Biochemist: Which surface of the target does the binder cover?

Structural biologist: An exposed strand edge and the side chains around it, on a NUDIX domain-containing protein from Glycomyces. The minibinder lays its first strand along that edge and its first helix across the neighbouring sheet. Computation alone supplies the structures and the verdict on whether an edit helps, harms or leaves binding alone; nothing is measured.

Biochemist: The target sequence is MDTTRRTARVFLFDDQGRLVLIKRTRPGEDPYWVLPGGGIDPGETPEAAVRREAFEELGAHIASIDLVVTAHFPSQAMVLFTAKLVSMDIGARTGSEFTQPGRGRYDIELVPPDTLPHINLQPVEAHTFVLENPGVFSRR

The starting binder, our first baseline, is QPLAVRPGVVLGKLYLDRDATDEEIRKILREDVNIIREMHPDISEELAEKMIDNALAQVKEQRAEKKGDKLEVIFLYDPNLNQ

This is the structural model for those sequences.
Amino acid sequence: MDTTRRTARVFLFDDQGRLVLIKRTRPGEDPYWVLPGGGIDPGETPEAAVRREAFEELGAHIASIDLVVTAHFPSQAMVLFTAKLVSMDIGARTGSEFTQPGRGRYDIELVPPDTLPHINLQPVEAHTFVLENPGVFSRR
Amino acid sequence: QPLAVRPGVVLGKLYLDRDATDEEIRKILREDVNIIREMHPDISEELAEKMIDNALAQVKEQRAEKKGDKLEVIFLYDPNLNQ
């Protein structure tokens, strides 16, 4: 069994029901959209990881964190949540990816959930899960 | 407060290589149950163990079929397993 580190990622909704996504545009590549989240640190709960990652990546505070699914794929394992955006200050982002030149662009976008079938959302495994389970957000 | 889990909700999904051992799979399922019960403490330890046993039955059935190189396991909330 591969010892790949588990990640925690979040479908983060603003007060208008739009998803907060990170659009990555690298030179010479088509853009793609990334769910906020990342690796779970040693001793960290998955919920704590998504709170930390939301602040690091977006300068965001989140609430109403609810479990969607625990998922294991051949290449990675993840815990998926939904949550509500409380506040966001992009200038307060602390993620190391925003301090490294040459990484390309990281734009925060607020998108209606019905755009998900039409964009390249990453991780692809989370994207596939949501497309295969169209009622997942209405379970809240 | 967390939302109540409804019967039949998918709580976990596992796509594993067919050479994954029963011990490795049980370890994964117990880790997942720990995460799930943290968010949904109304799921008792007894129910969680029955749900793990149901998931392992899926693994045994899929191995007996000898099809493909992956195991696909769906971990469902099924409160009727306590009855």

What does L14K do to it?

Structural biologist: That candidate is a far poorer predicted binder. The binder's L14, on the first strand, rests against the target's H72, and with lysine there is no reliable placement of the binder at all. A charge probably suits that sheltered spot badly.

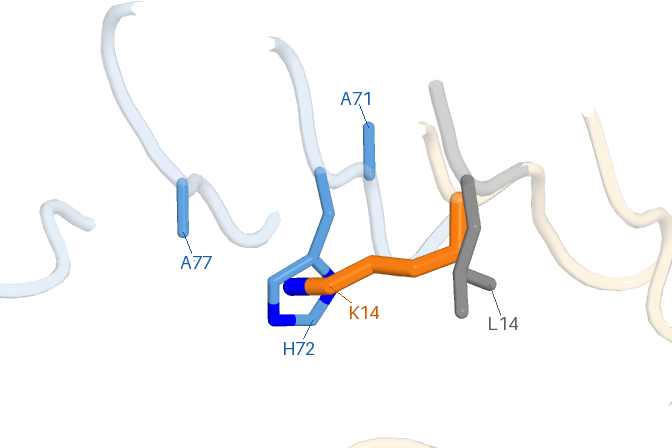
L14K laid onto the earlier pose near target A71, H72 and A77, with the old side chain gray, the new one orange and target residues blue. Throughout, dashed lines are the polar contacts of just the one model drawn; a bond that most other predictions lack is treated as absent in the text.

Biochemist: And D32N, in the first helix?

Structural biologist: The modelled interaction gets much weaker. The binder's D32 forms a salt bridge with target R6 and hydrogen bonds to T70 and H72, whereas the asparagine version finds no convincing pose. The two side chains are similar in shape, so I infer that the carboxylate matters.

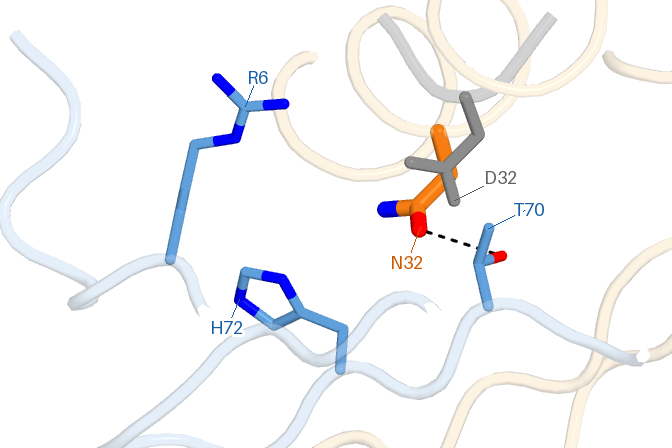
D32N beside target R6, T70 and H72.

Biochemist: What about V5I?

Structural biologist: It ranks better and becomes the baseline. Neither valine nor isoleucine in this binder loop touches the target consistently, so the contacts leave the gain unexplained.

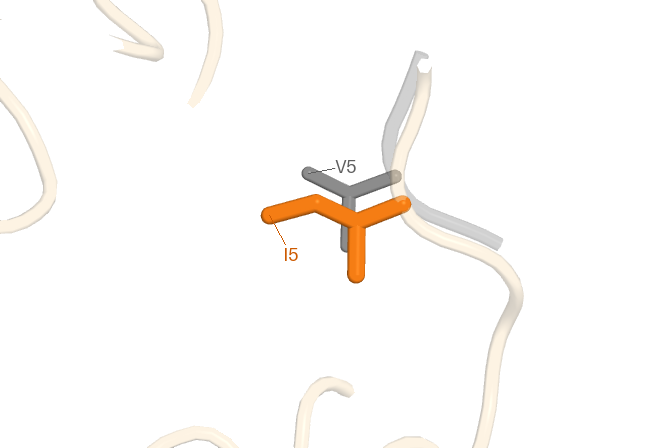
V5I, with no target residue close enough to draw.

Biochemist: Nearby, how does P2D fare?

Structural biologist: It is predicted to be deleterious. The binder's P2 only grazes target D66, and aspartate makes no lasting contact. Repulsion between the two acids is conceivable, but the evidence is thin.

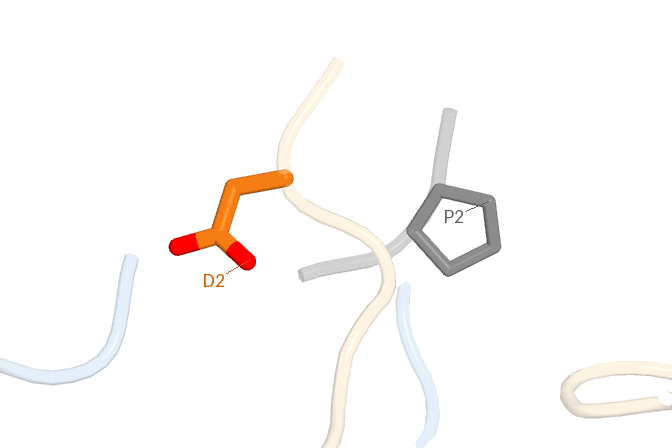
P2D, with the old binder laid onto the new pose and no target residue near enough to show.

Biochemist: Suppose we make K13H+I35D+M39F.

Structural biologist: That ranks far worse, and the complex cannot be modelled with confidence. In the baseline, binder K13 pairs its backbone with target T70 and H72 and forms a salt bridge to E132. On the helix, I35 lies against target R6, P46 and V79, and M39 against D66, L67 and F81. An aspartate in that largely nonpolar patch looks costly, though no edit can be blamed individually.

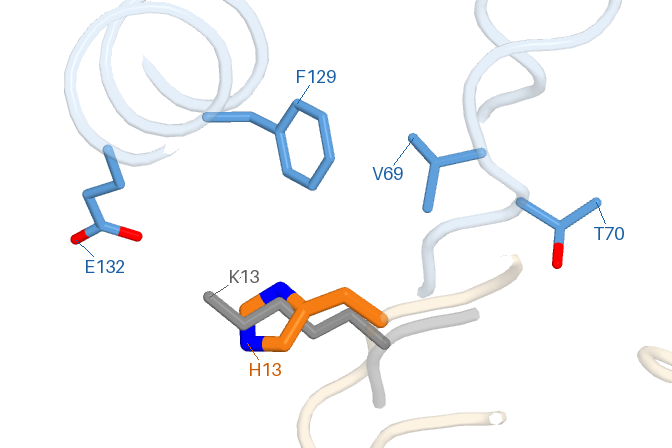
K13H laid onto the earlier pose, with target V69, T70, F129 and E132.

Biochemist: What happens with L11M?

Structural biologist: It gives a poorer predicted binder. Either residue on the binder's strand makes the same backbone hydrogen bonds to target T70, so the contacts don't account for the drop. Methionine's extra flexibility might.

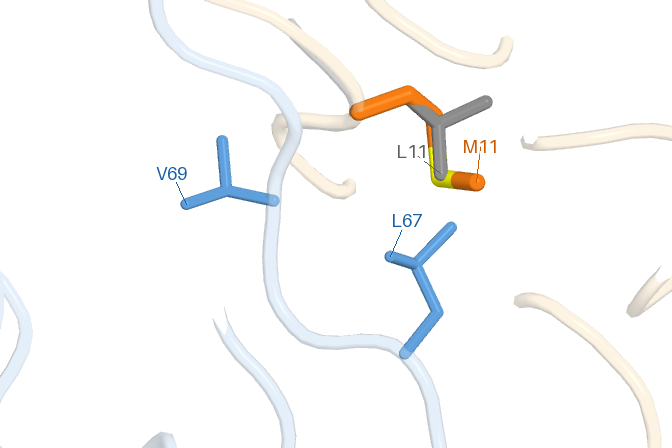
L11M near target L67 and V69.

Biochemist: Back at the binder's aspartate, what of D32Y?

Structural biologist: It is predicted to be strongly deleterious, leaving no trustworthy pose. Tyrosine is bulky and neutral, and presumably cannot reproduce the links to target R6, T70 and H72. As with asparagine, the carboxylate is gone.

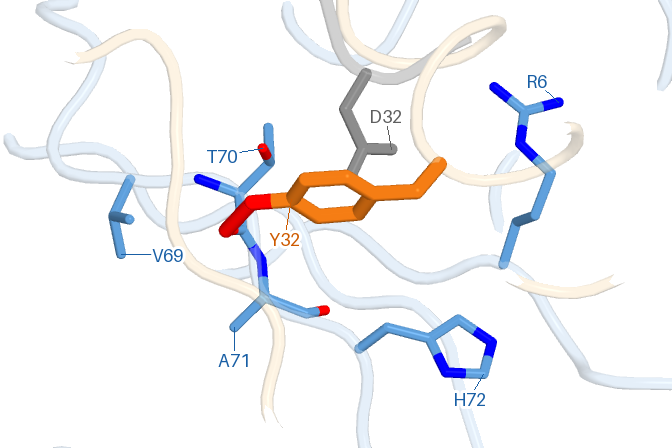
D32Y among target R6, V69, T70, A71 and H72.

Biochemist: How about L3W+L16V+I74T?

Structural biologist: The modelled interaction gets stronger, and all three edits enter the baseline. In the binder's opening loop, L3 touches and makes a backbone hydrogen bond to target D66, while W3 leans on N133 instead. Binder positions 16 and 74 have no persistent target contact before or after. The gain comes despite binder K13 losing its salt bridge to E132 and I35 leaving R6, and I can't assign it to one edit.

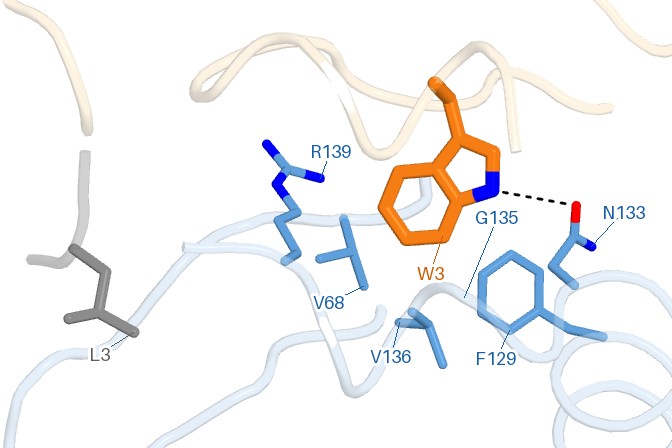
L3W, with the old binder laid onto the new pose, near target V68, F129, N133, G135, V136 and R139.

Biochemist: What does H40K bring?

Structural biologist: A much poorer predicted binder. This loop follows the binder's first helix, and neither residue holds on to the target, so the contacts offer no explanation. The histidine may support the binder's own structure.

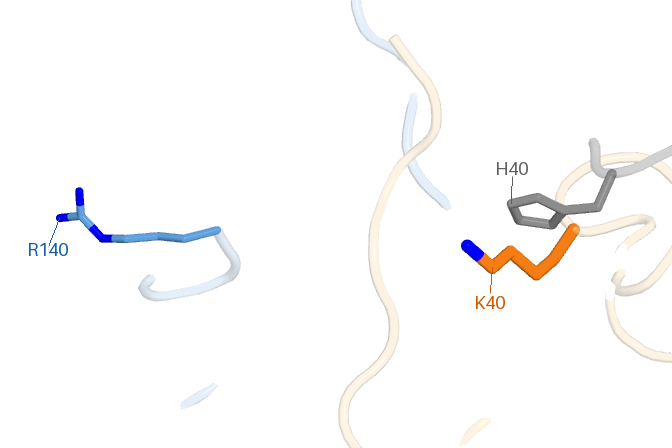
H40K near target R140.

Biochemist: And P79L, near the binder's C-terminus?

Structural biologist: That is predicted to be beneficial, so it joins the baseline. Neither side chain engages the target, but the pose shifts: binder I5 now nestles against target V68 and V136, and K13 regains its salt bridge with E132. The benefit seems indirect, perhaps because removing proline frees the backbone.

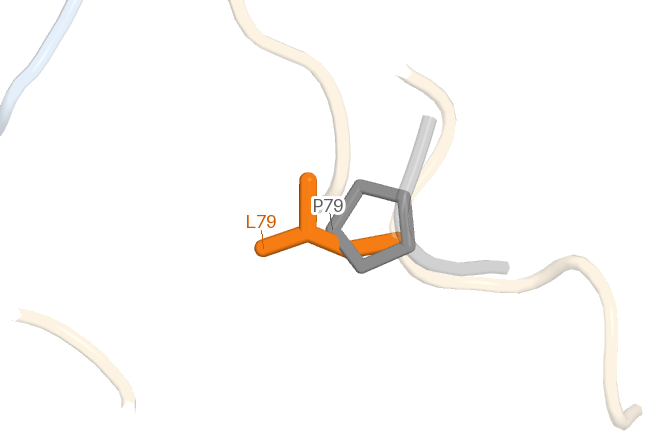
P79L, with no target residue within drawing distance.

Biochemist: In that pose, what does L11V do?

Structural biologist: It is predicted to be neutral, and the baseline keeps leucine. Both residues pair their backbone with target V68 and T70 and touch V69 and F129. Valine favors strands and is apparently large enough for this nonpolar spot.

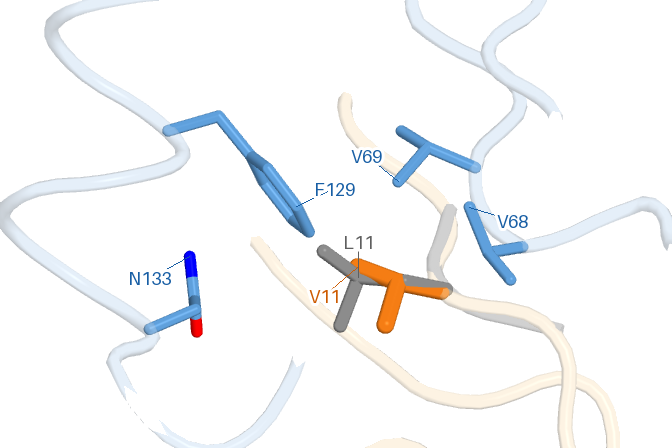
L11V beside target V68, V69, F129 and N133.

Biochemist: Take V10R+I36V+E38Y.

Structural biologist: The candidate ranks far worse. Binder V10 covers target L67, V68 and V69; arginine keeps only L67, adding a hydrogen bond to its backbone and a salt bridge to D66. On the binder's helix, V36 still touches L67, and Y38 settles on T45, where glutamate merely brushes T45 and P46. Binder I35 gains T70 and V79, but L14 and Y15 lose H72, and M39 loses L67. The new polar bonds seem not to make up for a loosened strand, whichever edit causes it.

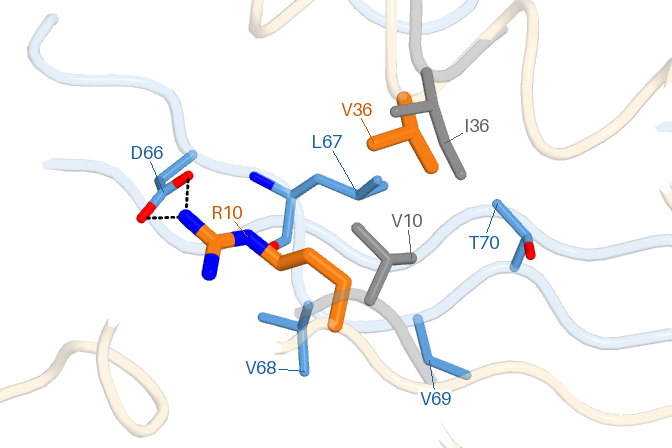
V10R and I36V along target D66, L67, V68, V69 and T70.

Biochemist: What about I5M+L11T+Y77R?

Structural biologist: The modelled interaction weakens sharply. Binder M5 keeps target V68 but loses V136. T11 preserves the backbone pairing and the F129 contact but loses V69, and R77 gives up tyrosine's faint touch on T70. Elsewhere, binder I35 gains V79, while K13, L14 and M39 lose side-chain contact with F73, H72 and L67 respectively. Thinner nonpolar packing is a plausible cause, shared in unknown measure among the edits.

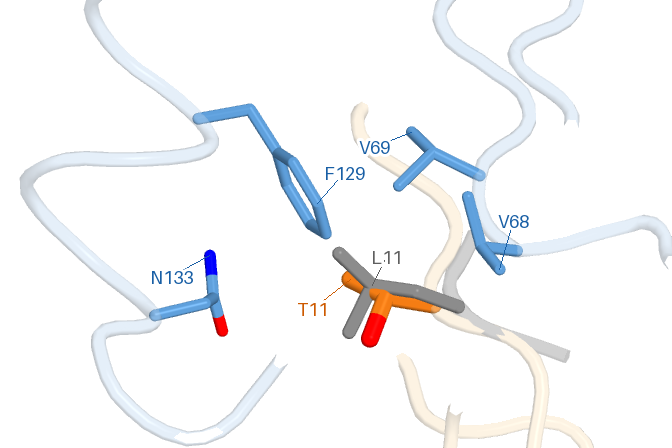
L11T near target V68, V69, F129 and N133.

Biochemist: And I28V, on the binder's first helix?

Structural biologist: It ranks about the same, so the baseline stands. Valine still reaches target H72, which suggests that isoleucine's extra carbon adds little.

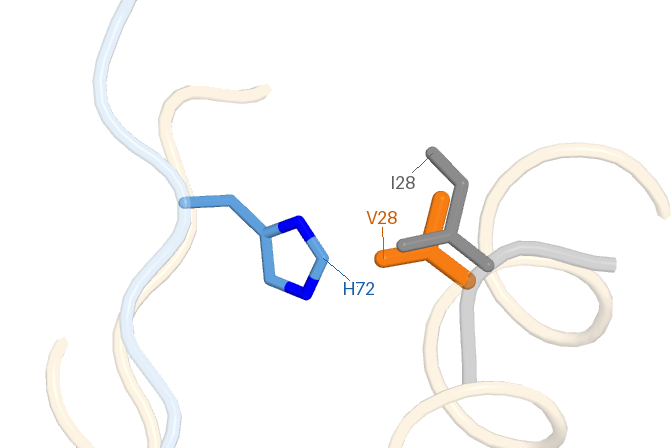
I28V against target H72.

Biochemist: How does K13L+I35F+E72L come out?

Structural biologist: Predicted binding is essentially unchanged, and none of it is carried forward. Binder L13 keeps the backbone pairing and the contacts with target A71 and F73, trading the E132 salt bridge for contact with F129. F35 extends from P46 to L67, V79 and F81, and the binder's L72 reaches F73, which glutamate does not. However, binder L11 loses V69, I36 loses L67 and M39 loses I65. Gains and losses may simply cancel.

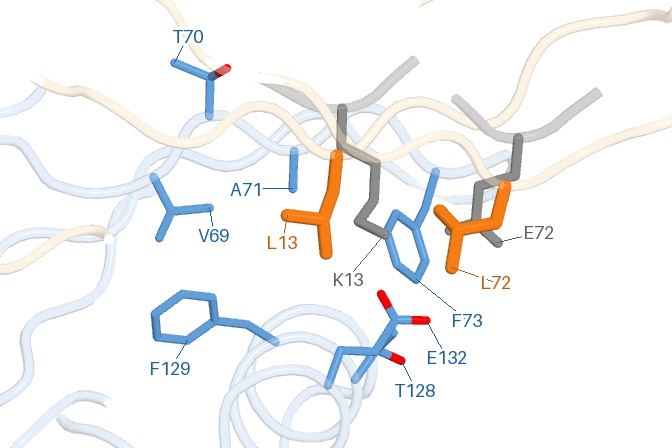
K13L and E72L near target V69, T70, A71, F73, T128, F129 and E132.

Biochemist: What of L11M+Y15L+E72I?

Structural biologist: That combination is a poorer predicted binder. Binder M11 retains leucine's contacts, L15 keeps the backbone pairing with target H72 and touches F73 as well as P74, and I72 stays clear of the target, like glutamate. Binder I36 and M39 both slip off L67. L11M also ranks worse alone in an earlier baseline, so it may contribute here.

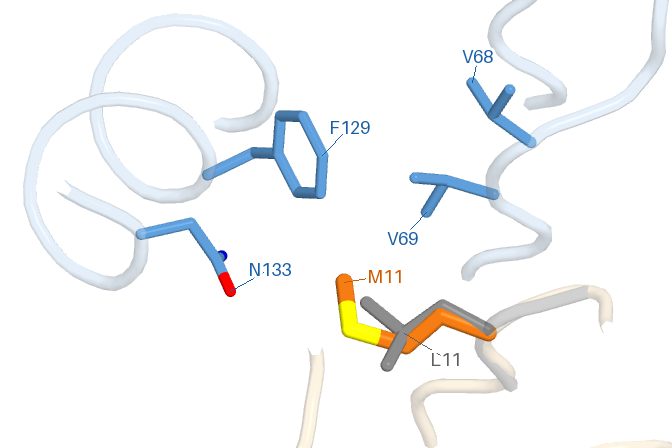
L11M with target V68, V69, F129 and N133.

Biochemist: And V10A+D32S+E38Q?

Structural biologist: It is predicted to be severely deleterious. Binder A10 reaches target L67 but no longer V68 or V69. S32 keeps the hydrogen bond to T70 but loses H72, and Q38 skims T45 and P46 as glutamate does. Binder K13 swaps F73 for V69 and F129, I35 gains V79, Y15 loses P74 and M39 loses I65. The result fits the other replacements of D32, though alanine's reduced coverage could matter too.

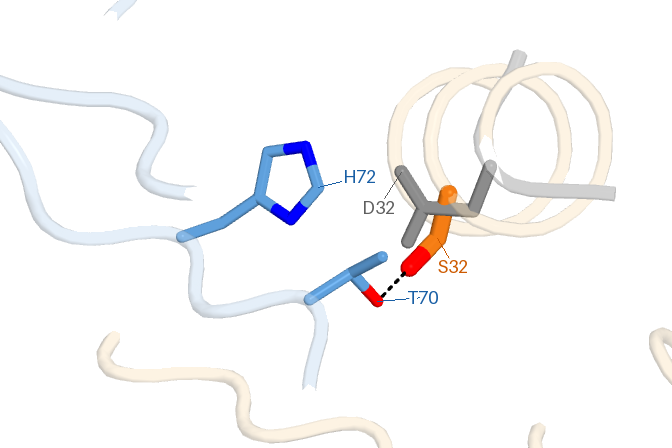
D32S beside target T70 and H72.

Biochemist: Which design is the best overall?

Structural biologist: The one carrying L3W+L16V+I74T together with V5I and P79L. It ranks far better than the start, and its interface is predicted with confidence. Its sequence is QPWAIRPGVVLGKLYVDRDATDEEIRKILREDVNIIREMHPDISEELAEKMIDNALAQVKEQRAEKKGDKLEVTFLYDLNLNQ

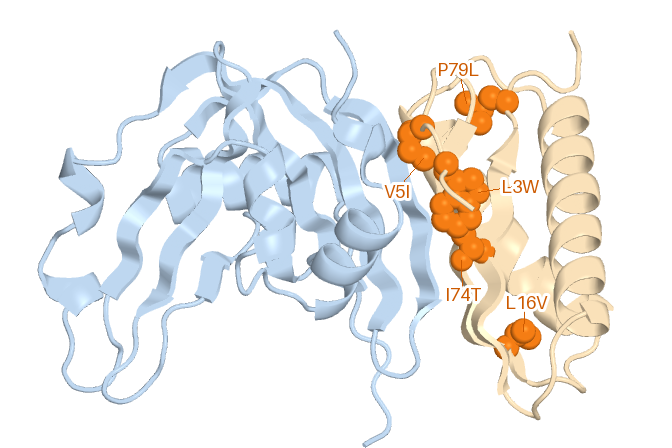
The whole final complex, with the target pale blue, the binder pale orange and side chains that differ from the start as orange spheres.

Biochemist: So what does this target want from a binder?

Structural biologist: The predictions favor a strand whose backbone, at binder positions 11, 13 and 15, pairs with target V68, T70 and H72. Around it they favor nonpolar side chains: I5 against V68 and V136, V10 over L67 to V69, leucine or valine at 11 by V69 and F129, and L14 on H72. Binder K13 reaches E132, although that salt bridge appears dispensable in some combinations.

On the binder's helix, they favor aspartate at 32, hydrogen bonding to target T70 and H72, and isoleucine or valine at 28 beside H72. Hydrophobic residues at 35, 36 and 39 cover the patch around target P46, L67 and F81.

They argue against replacing the binder's D32, and against lysine at 14 or 40, methionine at 11 and aspartate at 2. Shrinking or charging V10 and charging I35 also look risky, though those edits appear only in combinations. Positions off the interface deserve attention too, since leucine at 79 improves predicted binding without itself engaging the target.